Nanobody designs against a Rhizobium DUF982 protein

The target is a DUF982 domain-containing protein from Rhizobium sp. Root1220, possibly a single domain of it: MRWTAPVAIRIGKRSSEFVHGPDEAIFFLEHRWPCNKGAQFEVARRRCVEAINQLEHPETAREAFIAAADEAKVLA

The starting binder is a nanobody (VHH): QVQLQESGGGLVQPGGSLRLSCAASGTPISRLLVGWYRQAPGKERELVASIGTNGWLGYAESVEGRFTISRDNVKNTLYLQMNSLKPEDTAMYYCRDFLTDSWGQGTQVTVSS

Folding the sequences together gives this model.
Amino acid sequence: MRWTAPVAIRIGKRSSEFVHGPDEAIFFLEHRWPCNKGAQFEVARRRCVEAINQLEHPETAREAFIAAADEAKVLA
Amino acid sequence: QVQLQESGGGLVQPGGSLRLSCAASGTPISRLLVGWYRQAPGKERELVASIGTNGWLGYAESVEGRFTISRDNVKNTLYLQMNSLKPEDTAMYYCRDFLTDSWGQGTQVTVSS
Repeated sequence: MRWTAPVAIRIGKRSSEFVHGPDEAIFFLEHRWPCNKGAQFEVARRRCVEAINQLEHPETAREAFIAAADEAKVLA
Repeated sequence: QVQLQESGGGLVQPGGSLRLSCAASGTPISRLLVGWYRQAPGKERELVASIGTNGWLGYAESVEGRFTISRDNVKNTLYLQMNSLKPEDTAMYYCRDFLTDSWGQGTQVTVSS
């Protein structure tokens, strides 16, 4: 399952990375996300799981991931 | 509903190799978002590697280049090939499905000379 357009993020001093779908998004949310996790982080994680389980439209999960990335200041 | 069972842990010397297995039942492993976690004594569990439903691979920086995650959809099994093992890799290793938040029982890996 892939989004129609990837989301560009940059965490720390690493190069920008492109996130192409909810599976990839969950890896960044669970592993590489900054410590100051907020409400949008939790929404994005839930929406990505729902999209993988086909209970939610993938583009809704993309929008939620963008909001989490903006909240965490990692949107590139 | 999904059940996960790890195996393959043991005692190895530094620089050695070990292959962990995680047998899944109840659901095809190709439908799961699965990964390996590890927990050293006194520390929190940390993600080591994951494989997405679409086959995308993620690795912790501490293991990148040394560990390889893979799955066999016929055997319904997740693998972790661990090479160039170091004492700091000593931990209980768990497999987890992120979608159901299911955990295996763990398998101990001890790297000691």

The site lies on the target's helical stretches from D23 to R32 and R45 to N53, with M1 and R2 in a neighboring loop. Numbering runs sequentially along each chain, with no antibody scheme. None of these binders has been made or tested; all structures and outcomes are computed. Each design edits the template, meaning the best design so far. The first template is the starting nanobody, which has no reliably modelled position on the target.

N54G, in CDR2, is expected to weaken the complex. It removes a small polar side chain, but neither version docks convincingly, so no contact explains the loss.

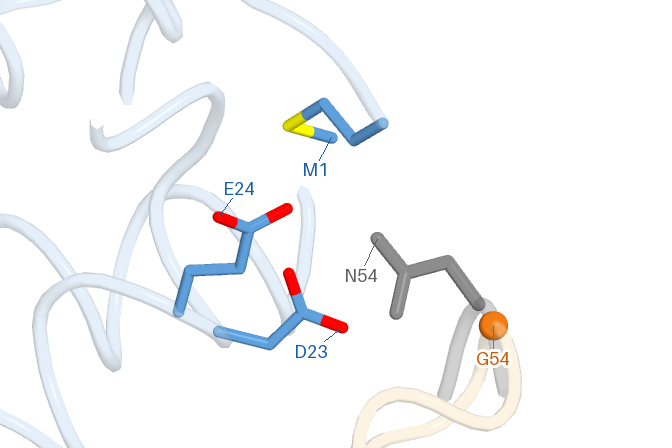
N54G near target M1, D23 and E24, with the old side chain gray, the new one orange and target residues blue. Here and below, any dashes link polar atoms that lie close in one sampled model; the discussion ignores those that don't recur across predictions.

N54D in CDR2 and L99F in CDR3, when placed in the template, shift predicted binding unfavorably. One adds a negative charge and the other an aromatic ring. The docking stays uncertain, and their effects cannot be separated.

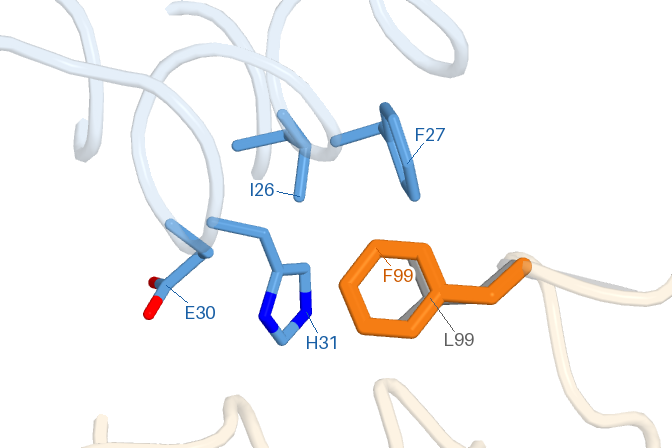
L99F near target I26, F27, E30 and H31, with the old binder laid onto the new pose.

With W56H in CDR2, the binder is predicted to underperform the template. A large aromatic side chain becomes smaller and more polar, again without a trustworthy interface to interpret.

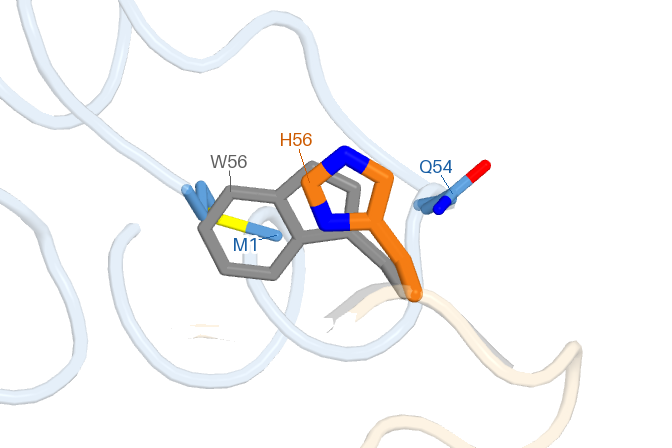
W56H near target M1 and Q54, with the old binder laid onto the new pose.

With T53A included, the binder is expected to bind less well than the template. This trims a CDR2 side chain to a methyl group and leaves the docking unresolved. The starting sequence remains the template.

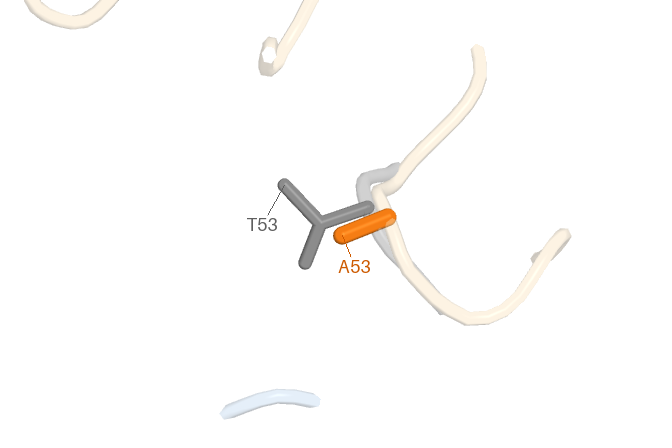
T53A, with the old binder laid onto the new pose and no target residue close enough to draw.

Binding-wise, the variant with S50M and T53F in CDR2 is predicted to be greatly improved. A well-defined complex now appears. M50 lies against the target's F27, while F53 rests on the target's D23 and I52 and makes a backbone hydrogen bond with D23. Replacing small hydroxyl-bearing residues with larger hydrophobic ones plausibly lets the binder cover exposed nonpolar surface, though neither edit can take the credit alone. Both enter the template.

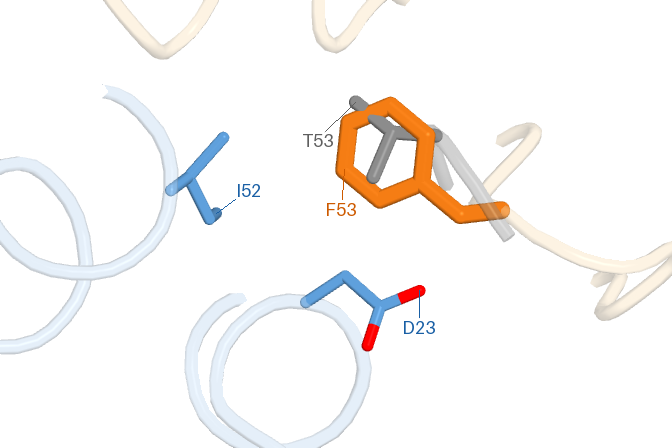
T53F beside target D23 and I52.

F98Y, in CDR3, is expected to strengthen the complex. The ring keeps its contacts with the target's I26 and E30, and the new hydroxyl hydrogen-bonds to E30. That glutamate loses its hydrogen bond with binder Y37 and its salt bridge with binder R96, but R96 also escapes a close approach to the target's like-charged R45. Binder Y37, W56 and Y59 gain contacts with target H31, F28 and R32, respectively. Tyrosine seems suited to a spot where nonpolar and polar groups meet, and it is carried forward.

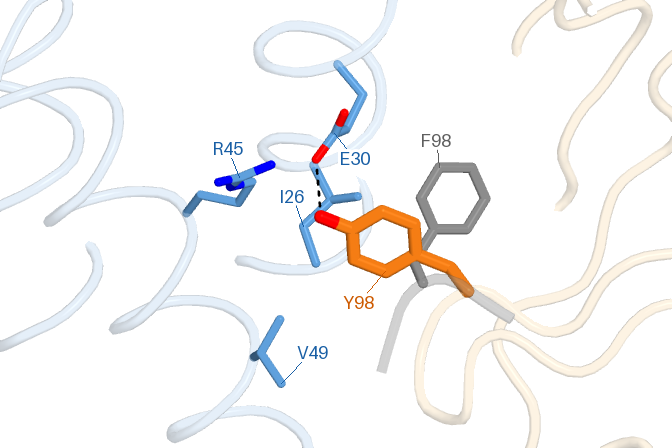
F98Y among target I26, E30, R45 and V49.

N54G and Y98N, placed together in the template, shift predicted binding sharply for the worse. Position 54 only grazes the target before and after. N98 gives up the hydrogen bond and hardly reaches the target's I26 and E30. The missing ring is the likelier cause, although the pair does not isolate it.

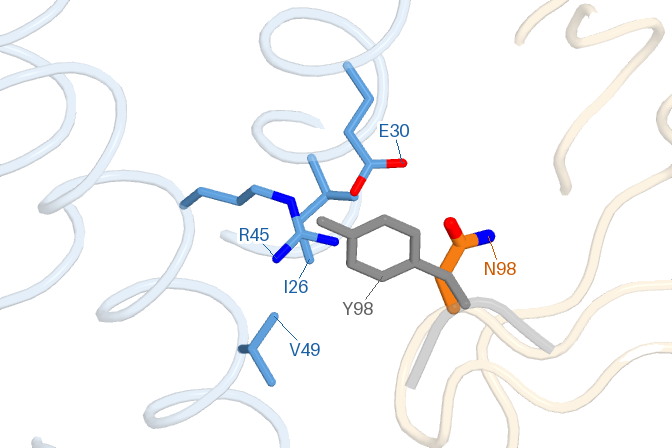
Y98N among target I26, E30, R45 and V49.

With Y98H in place, the binder is predicted to fall far short of the template. Histidine still meets the target's I26 but loses both the packing and the hydrogen bond with E30. Binder Y37 also leaves target H31, while M50 gains contact with I26. Since phenylalanine served in an earlier template without a hydroxyl, the smaller, more polar ring probably matters beyond the lost bond.

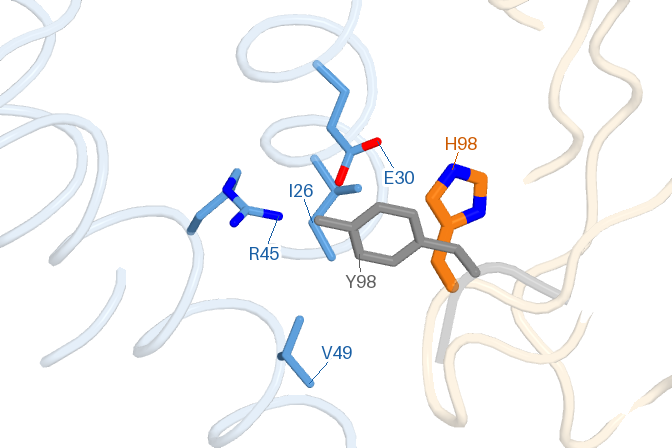
Y98H among target I26, E30, R45 and V49.

With F53Y and N54W included, the binder is expected to track the template closely. Y53 reproduces phenylalanine's contacts with the target's D23 and I52, including the backbone hydrogen bond. W54 leans on the target's R2, which asparagine only brushed. The extra contact brings no clear net gain, and neither edit is kept.

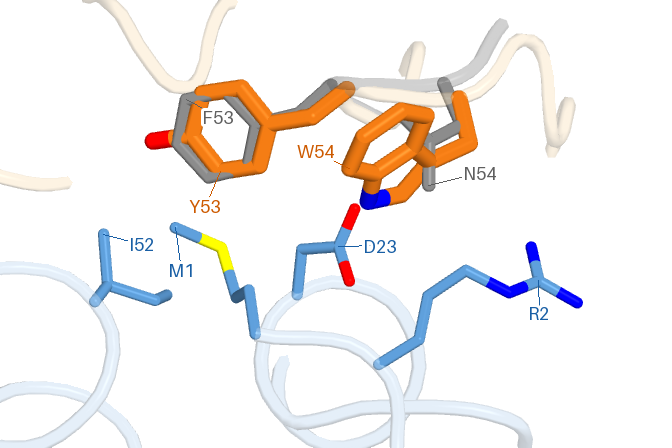
F53Y and N54W beside target M1, R2, D23 and I52.

Binding-wise, the Y59L variant is predicted to be about unchanged. This CDR2 position hydrogen-bonds to the target's R32 through the backbone, which leucine does equally well, so the side chain seems to matter little. A new salt bridge between binder E64 and R32 brings no evident benefit. The template keeps Y59.

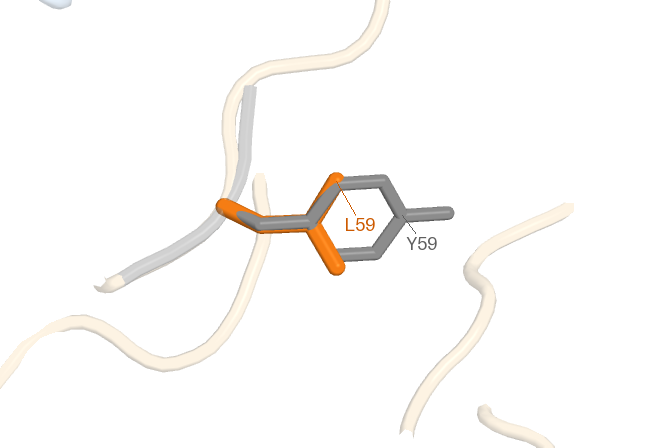
Y59L, with no target residue close enough to draw.

L99E is expected to weaken the complex greatly. Leucine sits against the target's I52, whereas glutamate makes only glancing contact with I52 and N53. Binder L33 also loses touch with target I26. A carboxylate is probably a poor neighbor for this nonpolar surface, where it finds no compensating salt bridge.

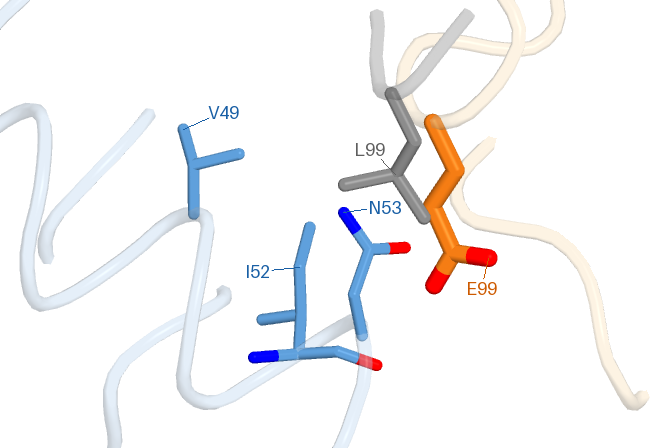
L99E near target V49, I52 and N53.

F53N, when placed in the template, shifts predicted binding strongly downward. The backbone hydrogen bond with the target's D23 survives, but the side-chain packing against D23 and I52 disappears, as does binder L33's contact with D23. This suggests that the ring supplies much of the position's value.

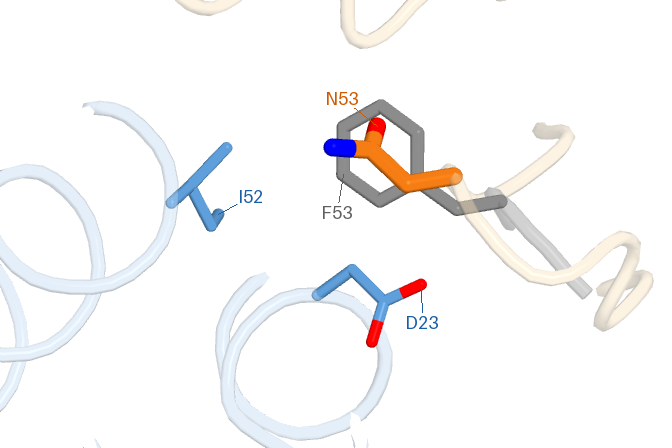
F53N beside target D23 and I52.

With F53H and Y98V in place, the binder is predicted to underperform the template by a wide margin. H53 retains only the backbone bond with the target's D23, and V98 keeps target I26 but loses E30. Binder R96 regains its salt bridge to E30 and M50 reaches I26, without rescuing the design. Both edits remove packing, so either may contribute.

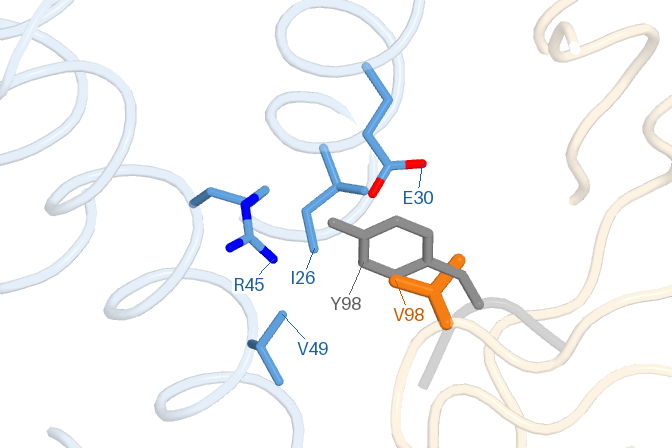
Y98V among target I26, E30, R45 and V49.

With F53W included, the binder is expected to bind far less well than the template. Tryptophan preserves the interactions with the target's D23 and I52 and adds M1, while binder Y98 gains target V49. These contacts do not explain the drop. The double ring may simply fit less comfortably than a single six-membered one.

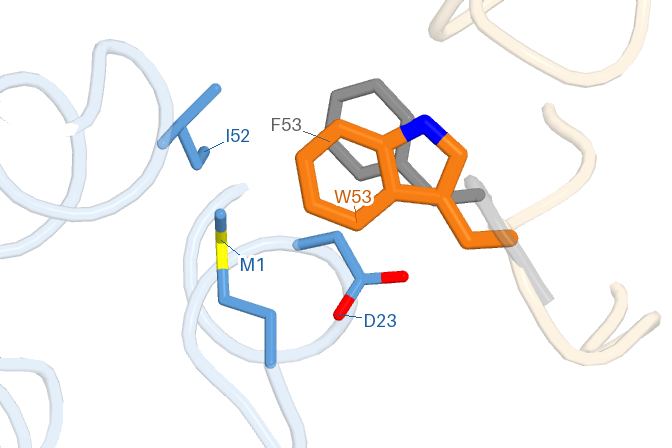
F53W beside target M1, D23 and I52.

Binding-wise, the variant with F53N and G58I, both in CDR2, is predicted to be severely impaired. I58 settles against the target's F27, which glycine scarcely reached, but N53 again loses the packing against D23 and I52. Elsewhere, Y98's hydrogen bond moves from target E30 to H31, N54 bonds to the M1 backbone, and R96 nears R45. The links from binder Y59 and E61 to target R32 and R14 break. F53N alone causes a large predicted loss, so this design says little about G58I.

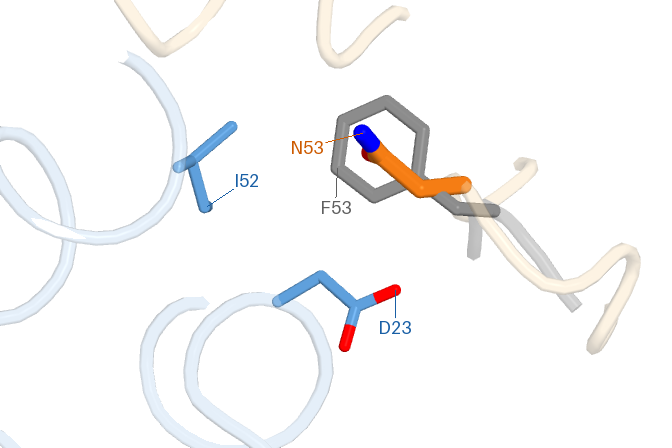
F53N beside target D23 and I52, in the design that also carries G58I.

G58Y is expected to strengthen the complex. Tyrosine places a ring against the target's F27 where glycine offered almost nothing. Binder Y98 gains a hydrogen bond to target H31, and R96 recovers its salt bridge with E30, though it again sits close to R45. The gain comes despite binder W56, Y59 and E61 losing their contacts with target F28, R32 and R14. Fuller coverage of F27 is a plausible reason, and G58Y joins the template.

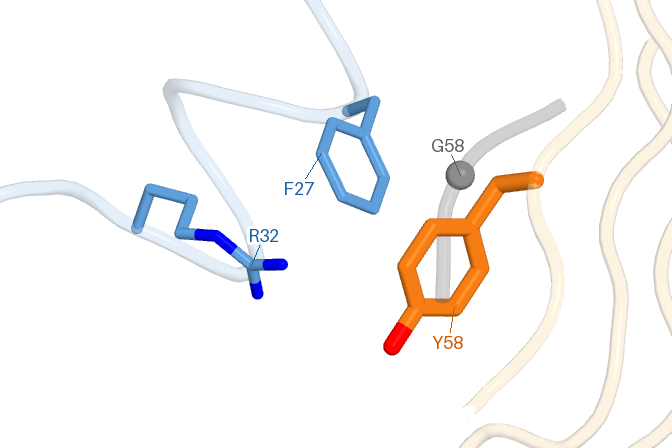
G58Y near target F27 and R32.

N54E, when placed in the template, leaves predicted binding about where it was. Glutamate keeps the contact that asparagine now makes with the target's R2 and adds a hydrogen bond to the M1 backbone, but forms no salt bridge. A polar bond at the edge of the site may gain little over bonding to water. N54 stays.

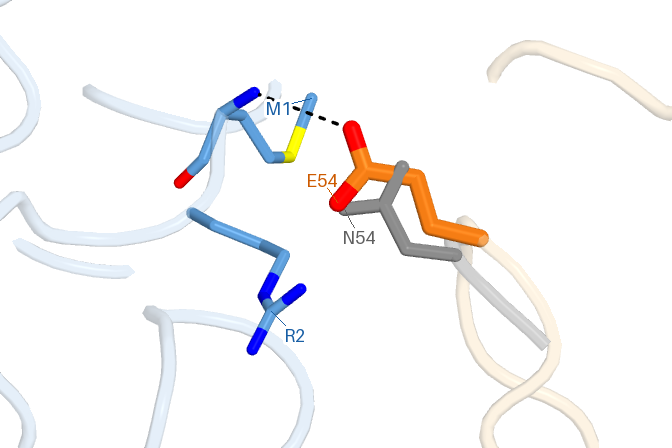
N54E beside target M1 and R2.

With L33F in CDR1, the binder is predicted to fall well below the template. Both side chains contact the target's D23 and I26, so the contacts give no explanation. A rigid ring may crowd a space that leucine already fills.

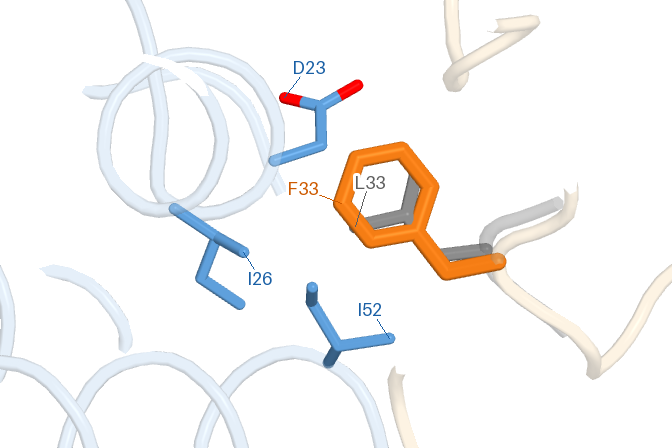
L33F near target D23, I26 and I52.

The best design overall carries S50M, T53F, G58Y and F98Y. It has a confidently modelled interface and is predicted to bind far better than the start: QVQLQESGGGLVQPGGSLRLSCAASGTPISRLLVGWYRQAPGKERELVAMIGFNGWLYYAESVEGRFTISRDNVKNTLYLQMNSLKPEDTAMYYCRDYLTDSWGQGTQVTVSS

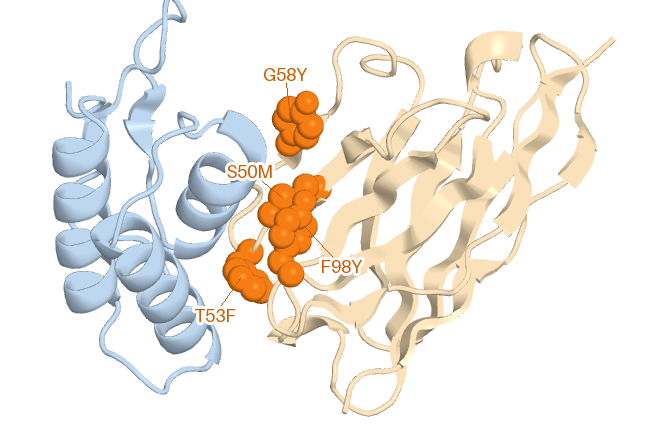
The final complex, with the target pale blue, the binder pale orange and side chains that differ from the start as orange spheres.

The predictions favor a binder that covers the target's I26, F27 and I52 with well-fitted hydrophobic side chains. At binder position 53, they favor phenylalanine against D23 and I52, with tyrosine apparently tolerated. At 98 they favor tyrosine, which in the final model spans I26, E30 and H31 and hydrogen-bonds to H31. Tyrosine at 58 joins M50, W56 and framework L47 around the target's F27, while framework Y37 engages H31. Leucine suits both position 33, against D23 and I26, and position 99, against V49 and I52.

The edits to avoid, by these predictions, are smaller or more polar replacements for the rings at 53 and 98, a negative charge at 99, and extra bulk in the form of tryptophan at 53 or phenylalanine at 33. Positions 54 and 59 offer little gain among the residues tried. Added salt bridges and peripheral hydrogen bonds do not reliably improve predicted binding, so the fit over the nonpolar center of the site comes first.